# Design review of a minibinder against a DUF721 domain-containing protein

This site on a DUF721 domain-containing protein from Cytophagia poses a mixed chemical problem. Its mostly helical surface offers aliphatic and aromatic side chains, interspersed with arginines, lysines and other polar groups. A binder has to cover the nonpolar patches while leaving the charges paired or in water.

Target sequence: MYYRFDKEKASRRPGVTPLKEAIDQMLDRYKLRSRFDQSYVVAHWDKIMGSAIATRTKKVYIKDGILFLQIESAPLRNELFRAKSKIIELINREMGSALVEDVIFV

Starting binder, 72 residues: MSNEELVKEIIKILDKLIKAVKKSKDKEMAEKVISMLEVFKVLVKSGRLSKKELKQVKKDFKRQLKEYLASQ

Computed backbone of the complex, before any changes:
């Protein structure tokens, strides 16, 4: 009848849901949420922008709401410069928040 | 302990968590958690966390690994 012990009394459930909650609490407690989201954008740059752009991106990082891009190809960099608002929209839609406010080419 | 040593230890803990979570029957939630842990690995490697933050993160993930494994 009973599994080997009744853990409901501890208010802790087995499984991945309590682990996710703990990770979320950790991000908030240590004020890491913004840096975590920035790392997500960097880690998934190829998914967000596509392989053609990702393979020509030498550096990508976010600081203070600004996306910094070093693009090896001058024609591509110029195209992306003209499409700044589209880049911002794609990233913020992917993140579900206003993570990026501007793009600077370095 | 140096930041490089702290980072390596945190990566070991995160990899153990990812391995354990991959065995979960709750595949949808496991996929979300694995994605979060992989991004945490990128964050920890980024050089943007202070030594204090690395120590706090290490302590918390060490506890979460122990608790998760005990719950399986």
């Amino acid at each position: 009848m009973y599994y080997r012990f009744d853990k409901e009394k501890a208010s802790r459930r087995p499984g991945v849901t309590p682990l996710k909650e703990a990770i979320d609490q950790m991000l908030d407690r240590y004020k890491l949420r913004s840096r975590f989201d920035q790392s997500y954008v960097v880690a998934h740059w190829d998914k967000i922008m596509g392989s053609a752009i990702a393979t020509r991106t030498k550096k990508v990082y976010i600081k203070d709401g600004i996306l910094f891009l070093q693009i090896e190809s001058a024609p591509l960099r110029n195209e992306l410069f003209r499409a700044k608002s589209k880049i911002i929209e794609l990233i913020n839609r992917e993140m579900g928040s206003a993570l990026v406010e501007d793009v600077i080419f370095v | 302990m140096s930041n490089e040593e702290l980072v390596k230890e945190i990566i070991k803990i995160l990899d153990k968590l990812i391995k354990a979570v991959k065995k979960s029957k709750d595949k949808e939630m496991a996929e979300k958690v694995i994605s979060m842990l992989e991004v945490f690995k990128v964050l920890v490697k980024s050089g943007r966390l202070s030594k204090k933050e690395l120590k706090q993160v290490k302590k918390d993930f060490k506890r979460q690994l122990k608790e998760y494994l005990a719950s399986q």

The binder's second helix lies along the target from Val16 to Tyr40, its third helix runs past target Tyr30, Met26 and Leu19, and the loop between them meets target Leu32 and Arg35. All structures and outcomes here are computed, and none has been checked by experiment. Each variant is made from the current lead, initially the starting design, and compared with it. Replacements are always in the binder.

1. Val42→Tyr puts a large aromatic ring at a second-helix position that rests against target Ser39. Predicted binding is unchanged, and the starting design remains the lead. The tyrosine touches the same serine, and a hydrogen bond appears between binder Ser35 and target His44 without evident benefit.

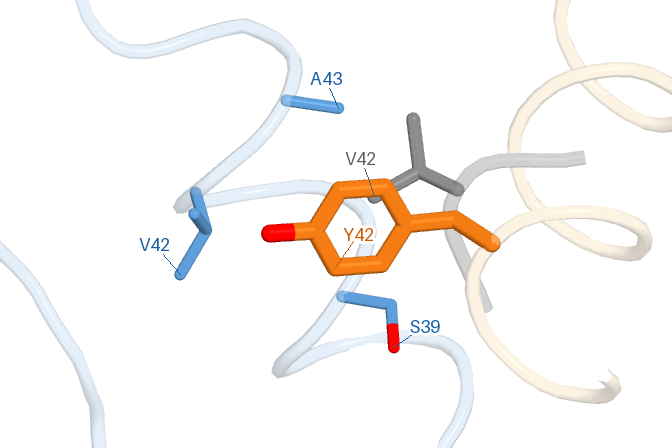
Val42→Tyr near target Ser39, Val42 and Ala43, with the old side chain gray, the new one orange and target residues blue. The close-ups each come from a single predicted structure, whose polar contacts are dashed; the text counts only contacts that most of the models share.

2. Met36→Phe/Leu37→Trp enlarges neighboring residues of the second helix. Met36 touches target Lys20, Ile23 and Phe36, while Leu37 touches Ile23. The pair is predicted to be harmless but is not kept. The new rings preserve those contacts, with phenylalanine also reaching target Tyr3 and Phe5, and tryptophan reaching Leu19. However, binder Leu17 loses target Leu19, and binder Phe40 and Phe61 lose target Ile23, so the extra bulk may simply redistribute the packing.

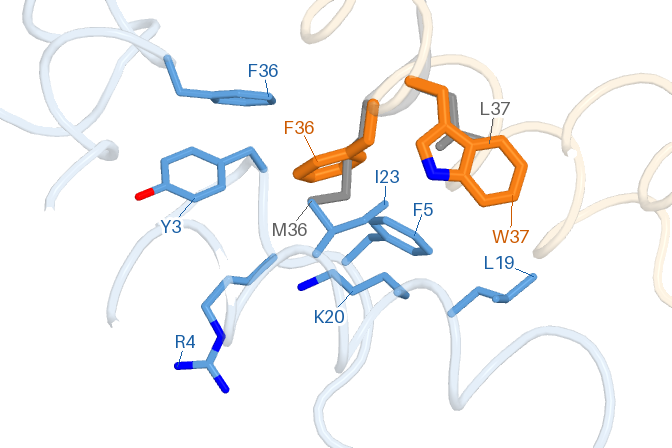
Met36→Phe/Leu37→Trp with target Tyr3, Phe5, Leu19, Lys20, Ile23 and Phe36.

3. Ser71→Val changes a small polar residue at the end of the third helix, beside target Pro14. The calculation has no clear preference, so the lead stands. Valine meets the same proline and finds no further partner, while binder Arg48 loses its hydrogen bond to target Ser39.

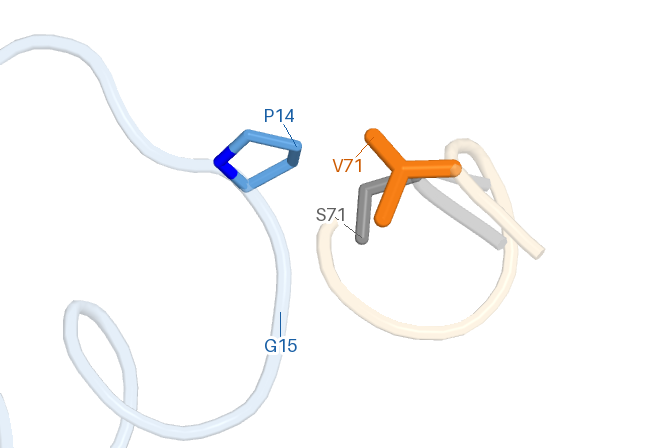
Ser71→Val beside target Pro14 and Gly15.

4. Gln56→Phe replaces a third-helix amide that lies against target Tyr30. Predicted binding is improved, and this variant becomes the current lead. Phenylalanine has the same partner, and the gain comes despite loss of the hydrogen bond from binder Arg48 to target Ser39. An aromatic ring plausibly offers the tyrosine a broader nonpolar surface than flexible glutamine does.

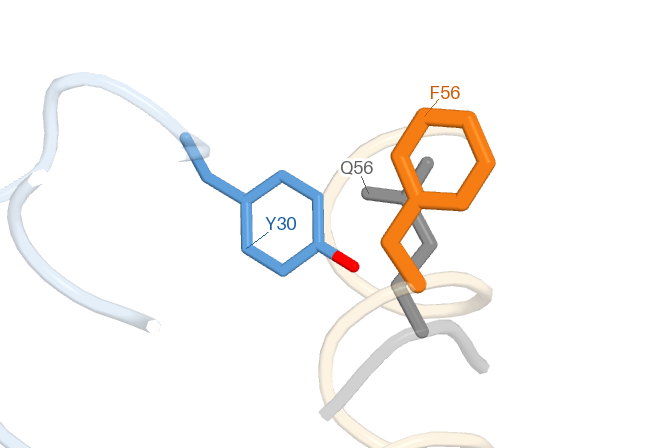
Gln56→Phe next to target Tyr30.

5. Phe56→Asp/Gln64→Leu exchanges the ring beside target Tyr30 for an acid and makes the third-helix contact with target Leu19 and Ala22 nonpolar. The result is a poorer predicted binder and is set aside. Both new residues retain their predecessors' partners, while target Met26 loses binder Phe40 and gains binder Val57. Less nonpolar cover on the tyrosine could contribute, but this pair cannot assign the cost to either replacement.

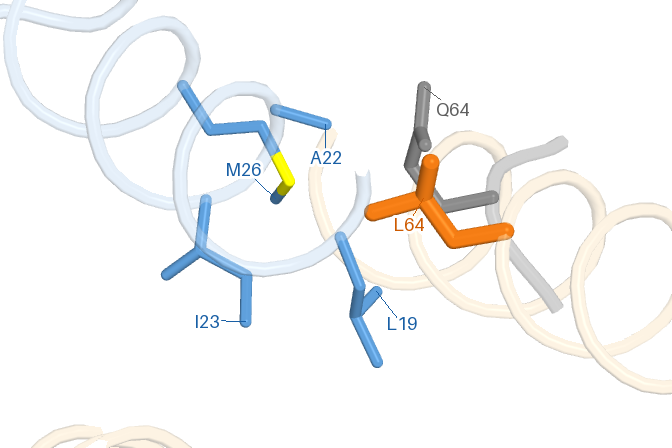
Gln64→Leu among target Leu19, Ala22, Ile23 and Met26.

6. Met36→Gln/Phe56→Asp combines the same acid beside target Tyr30 with a polar substitute for the methionine touching target Lys20, Ile23 and Phe36. Predicted binding is about the same, and the lead is retained. Gln36 keeps the methionine's contacts and adds a hydrogen bond to target Asp24. That bond may offset a cost of Asp56, or the aspartate may cost little in this setting.

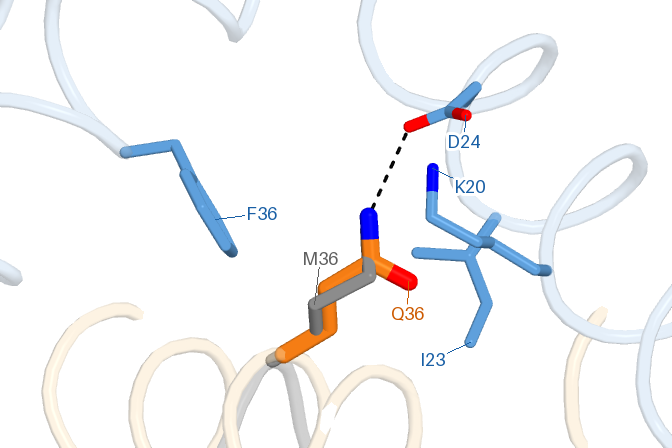
Met36→Gln with target Lys20, Ile23, Asp24 and Phe36.

7. Val33→Phe/Phe40→Met moves aromatic bulk along the second helix. Val33 contacts target Val16, Leu19 and Lys20, and Phe40 sits among target Ile23, Met26, Leu27, Leu32 and Phe36. The calculation strongly disfavors this variant, which is dropped. Phe33 trades target Val16 for Ile23, Met40 loses target Ile23 and Leu32, and binder Asp60 no longer hydrogen-bonds to target Tyr30. A large ring at position 33 may shift how the helices meet, although its effect is not separated from that of Met40.

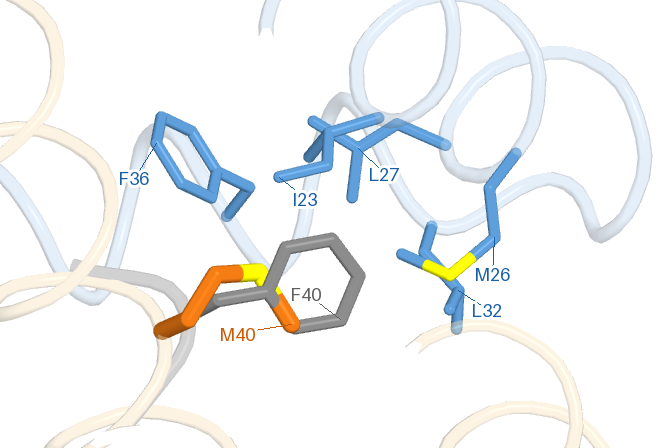
Phe40→Met among target Ile23, Met26, Leu27, Leu32 and Phe36.

8. Gln64→Glu adds a negative charge to the side chain lying on target Leu19 and Ala22. It is expected neither to help nor to hurt, and Gln64 stays. Glutamate keeps both contacts, probably because they depend on the carbon stem that the two residues share.

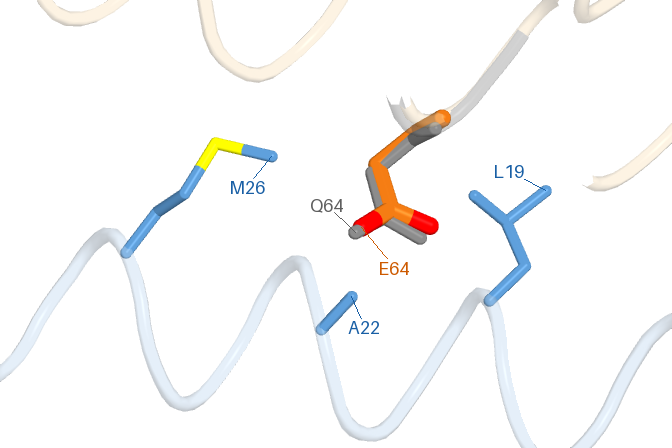
Gln64→Glu near target Leu19, Ala22 and Met26.

9. Met29→Gly removes a side chain that touches target Val16 and Lys20 from early in the second helix. The removal is predicted to be harmless, though it is not adopted. Glycine only grazes Val16, and binder Val57 gains contact with target Met26. The methionine's packing appears to contribute little overall.

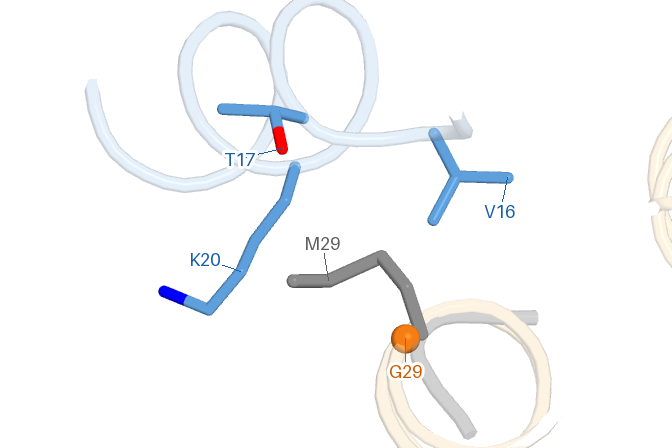
Met29→Gly beside target Val16, Thr17 and Lys20.

10. Leu43→Val/Glu53→Arg shortens a second-helix residue touching target Arg35 and Phe36, and reverses the third-helix charge that forms a salt bridge with Arg35. Predicted binding holds level, leaving the lead as it is. Val43 retains only Phe36, while Arg53 lies against target Tyr30 and Leu32 and hydrogen-bonds to the tyrosine's backbone. These contacts may compensate for the lost salt bridge and for binder Arg48 now sitting close to the like charge of target Arg35.

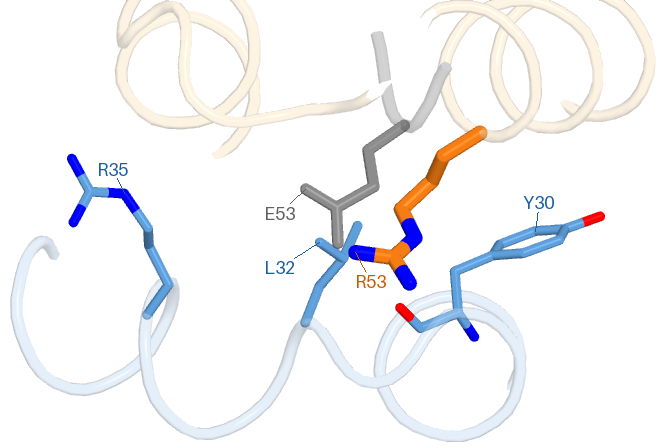
Glu53→Arg with target Tyr30, Leu32 and Arg35.

11. Gln64→Leu/Ser71→Asn alters the glutamine on target Leu19 and Ala22 and the serine that, in the current lead, just brushes target Pro14. The calculation is indifferent, and neither replacement is kept. Leucine holds the same partners and asparagine settles against the proline. Leu64 is tolerated here, which suggests that it does not by itself explain variant 5.

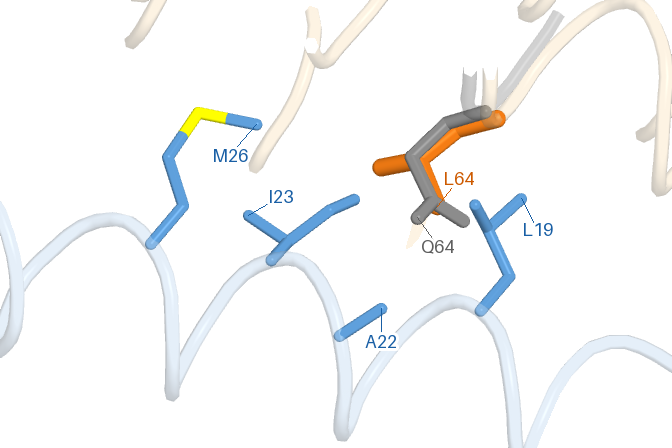
Gln64→Leu facing target Leu19, Ala22, Ile23 and Met26.

12. Val39→Gln/Gln72→Glu lengthens a second-helix residue set against target Phe36, Ser39 and Tyr40, and adds an acid at the last position, which has no lasting target contact. Predicted binding is reduced, so the pair is discarded. Gln39 keeps its neighbors and hydrogen-bonds to the backbone of target Ser39, but binder Met36 loses target Phe36 and binder Phe40 loses target Met26. The longer polar side chain may disturb nearby packing, though a cost from Glu72 cannot be excluded.

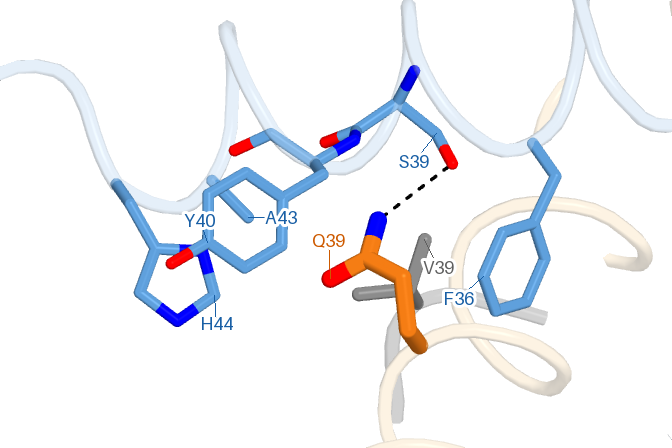
Val39→Gln among target Phe36, Ser39, Tyr40, Ala43 and His44.

13. Lys25→Tyr/Leu49→Phe places aromatic rings in two loops. Lys25 has no stable partner on the target, whereas Leu49 touches target Leu32. This is a far poorer predicted binder and is not carried forward. Tyr25 remains unengaged, Phe49 still meets Leu32, and binder Phe40 loses target Met26. That contact also disappears in the neutral variants 6 and 10, so the contacts do not explain such a large decline.

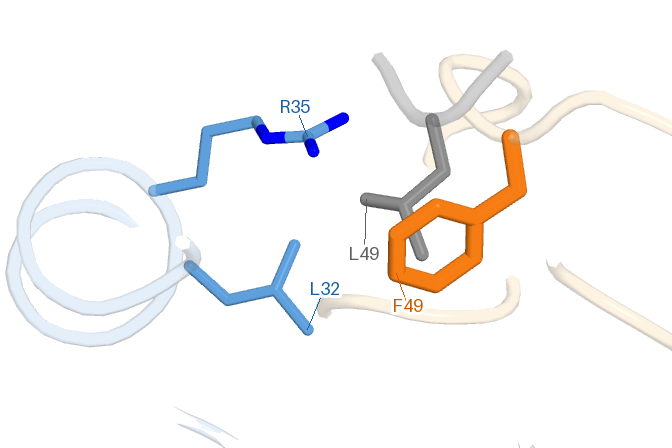
Leu49→Phe near target Leu32 and Arg35.

14. Val44→Ala trims a second-helix residue that makes no persistent contact with the target. Predicted binding is unchanged, as is the lead. Alanine also stays out of the interface, but binder Val42 gains target Val42 and Ala43 while binder Leu49 loses target Leu32, suggesting a rearrangement with little net effect.

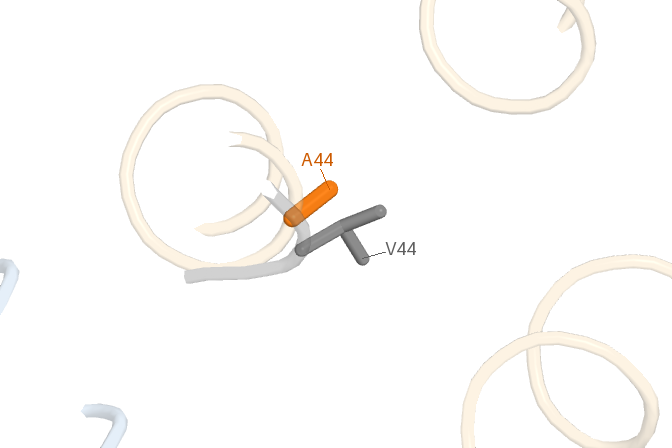
Val44→Ala, with no target residue near enough to be drawn.

15. Met29→Gln/Glu53→Trp replaces the methionine on target Val16 and Lys20 and the glutamate paired with target Arg35. The combination is predicted to be harmful and is left behind. Gln29 keeps only Val16, Trp53 lies against target Tyr30 with no salt bridge, and binder Leu49 loses target Leu32. Since position 29 tolerates even glycine, the tryptophan is the likelier cause.

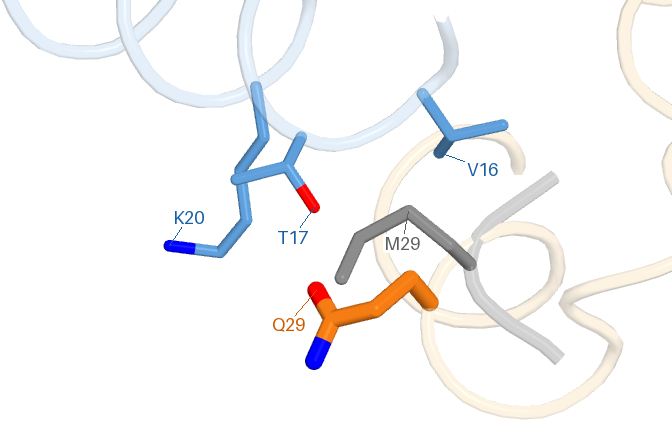
Met29→Gln with target Val16, Thr17 and Lys20.

16. Met29→Gln alone changes the residue touching target Val16 and Lys20 while leaving binder Glu53 in place. It is predicted to be harmless, and the lead stays. Glutamine again contacts only Val16, which points to Trp53, alone or in combination, as the liability in variant 15. Unlike the arginine of variant 10, tryptophan may give up the salt bridge without enough in return.

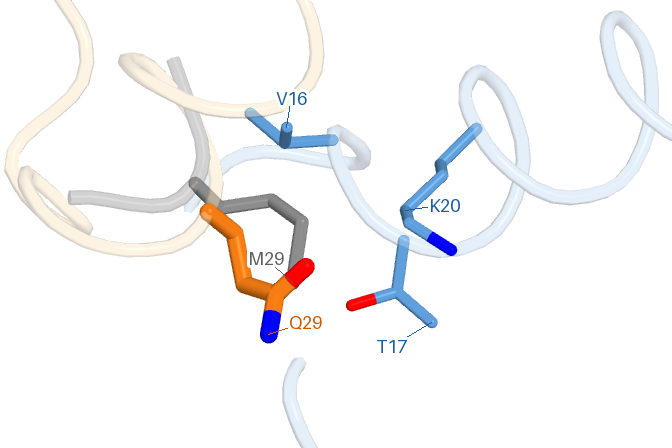
Met29→Gln alongside target Val16, Thr17 and Lys20.

17. Lys25→Arg/Ala30→Thr preserves the positive charge of a loop residue with no settled target partner and enlarges an alanine that skims target Val16. The variant is neither favored nor disfavored, and is not adopted. Arginine finds no regular contact and threonine still scarcely reaches Val16, consistent with both positions being peripheral.

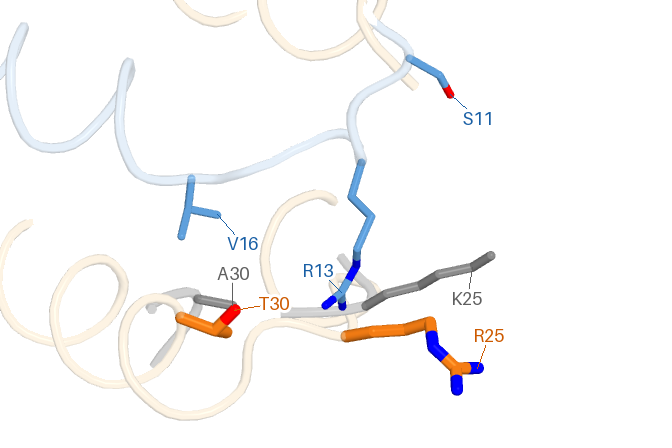
Lys25→Arg/Ala30→Thr near target Ser11, Arg13 and Val16.

18. Val39→Ala/Arg48→Asp shrinks the residue against target Phe36, Ser39 and Tyr40 and reverses a loop charge. Arg48 hydrogen-bonds to target Gln38 and the backbone of target Ile62, and through its own backbone to target Arg35. Predicted binding is greatly improved, and both replacements enter the current lead.

Ala39 retains target Phe36 and Tyr40, and Asp48 keeps only the backbone bond to Arg35. Binder Ser35 now touches target Tyr40 and makes a backbone hydrogen bond to target His44, and binder Val42 reaches target Val42, although binder Phe40 and Leu49 lose target Leu32. Alanine may let the helices settle closer, while aspartate may suit the positive surroundings of target Arg35 even without a salt bridge. Neither replacement is tested alone, so the gain belongs to the pair.

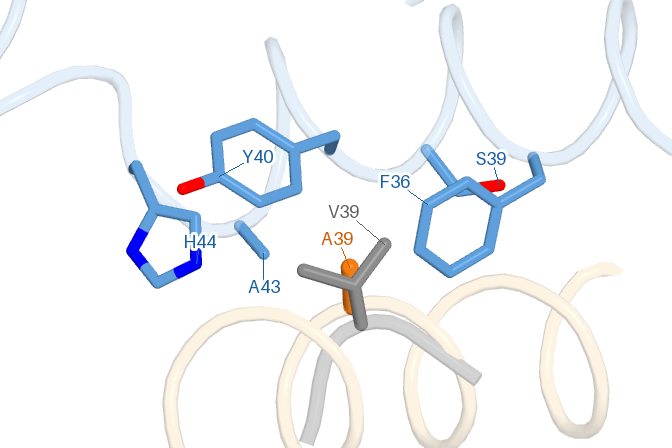
Val39→Ala among target Phe36, Ser39, Tyr40, Ala43 and His44.

19. Phe40→Ile substitutes a smaller, branched side chain for the ring that now contacts target Ile23, Met26, Leu27 and Phe36. Predicted binding is essentially unchanged, and Phe40 stays. Isoleucine retains only target Phe36, so the ring's wider reach seems dispensable in this lead. This casts more suspicion on Phe33 in variant 7, although both the background and the replacement at position 40 differ.

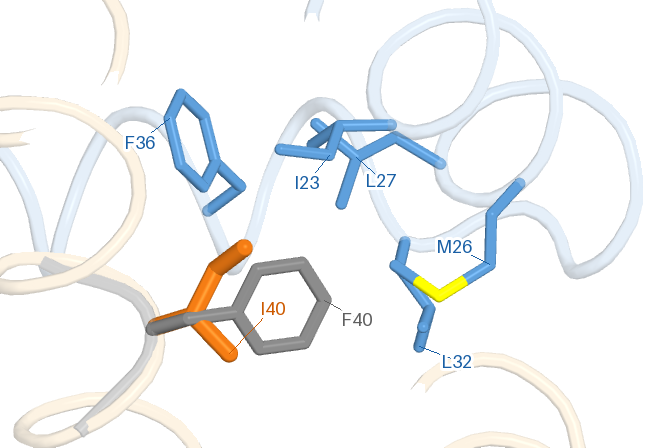
Phe40→Ile among target Ile23, Met26, Leu27, Leu32 and Phe36.

The best design overall is variant 18, which carries Val39→Ala/Arg48→Asp/Gln56→Phe. It is a far better predicted binder than the starting design, and its interface is modelled with confidence.

Final sequence: MSNEELVKEIIKILDKLIKAVKKSKDKEMAEKVISMLEAFKVLVKSGDLSKKELKFVKKDFKRQLKEYLASQ

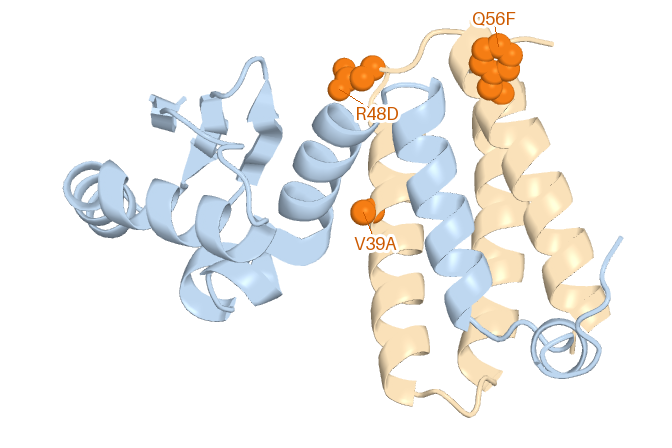
The final complex, with the target pale blue, the binder pale orange and the side chains from Val39→Ala/Arg48→Asp/Gln56→Phe as orange spheres.

The predictions favor a largely nonpolar binder face with acids near the target's arginines. Binder Val33, Met36, Leu37, Phe40, Leu43 and Phe61 cover the strip formed by target Leu19, Ile23, Met26, Leu27 and Phe36, while binder Leu17, Val21 and Tyr68 gather around target Val16 and Leu19. Binder Glu53 and Asp60 pair with target Arg35 and Arg29, respectively. Several of these positions are never varied, so their importance is inferred from contacts alone.

The predicted gains come from an aromatic ring at binder position 56 against target Tyr30, and from a small residue at 39 together with an acid at 48. Binder positions 29, 42, 64 and 71 accept quite different side chains, and 40 accepts a smaller hydrophobic one. The calculation disfavors combinations that put large aromatics at 33, 49 or 53, glutamine at 39, or aspartate at 56 with leucine at 64, though each warning rests on paired replacements. Added bulk or an extra hydrogen bond does not reliably improve predicted binding, so each replacement is best judged together with what its neighbors gain and lose.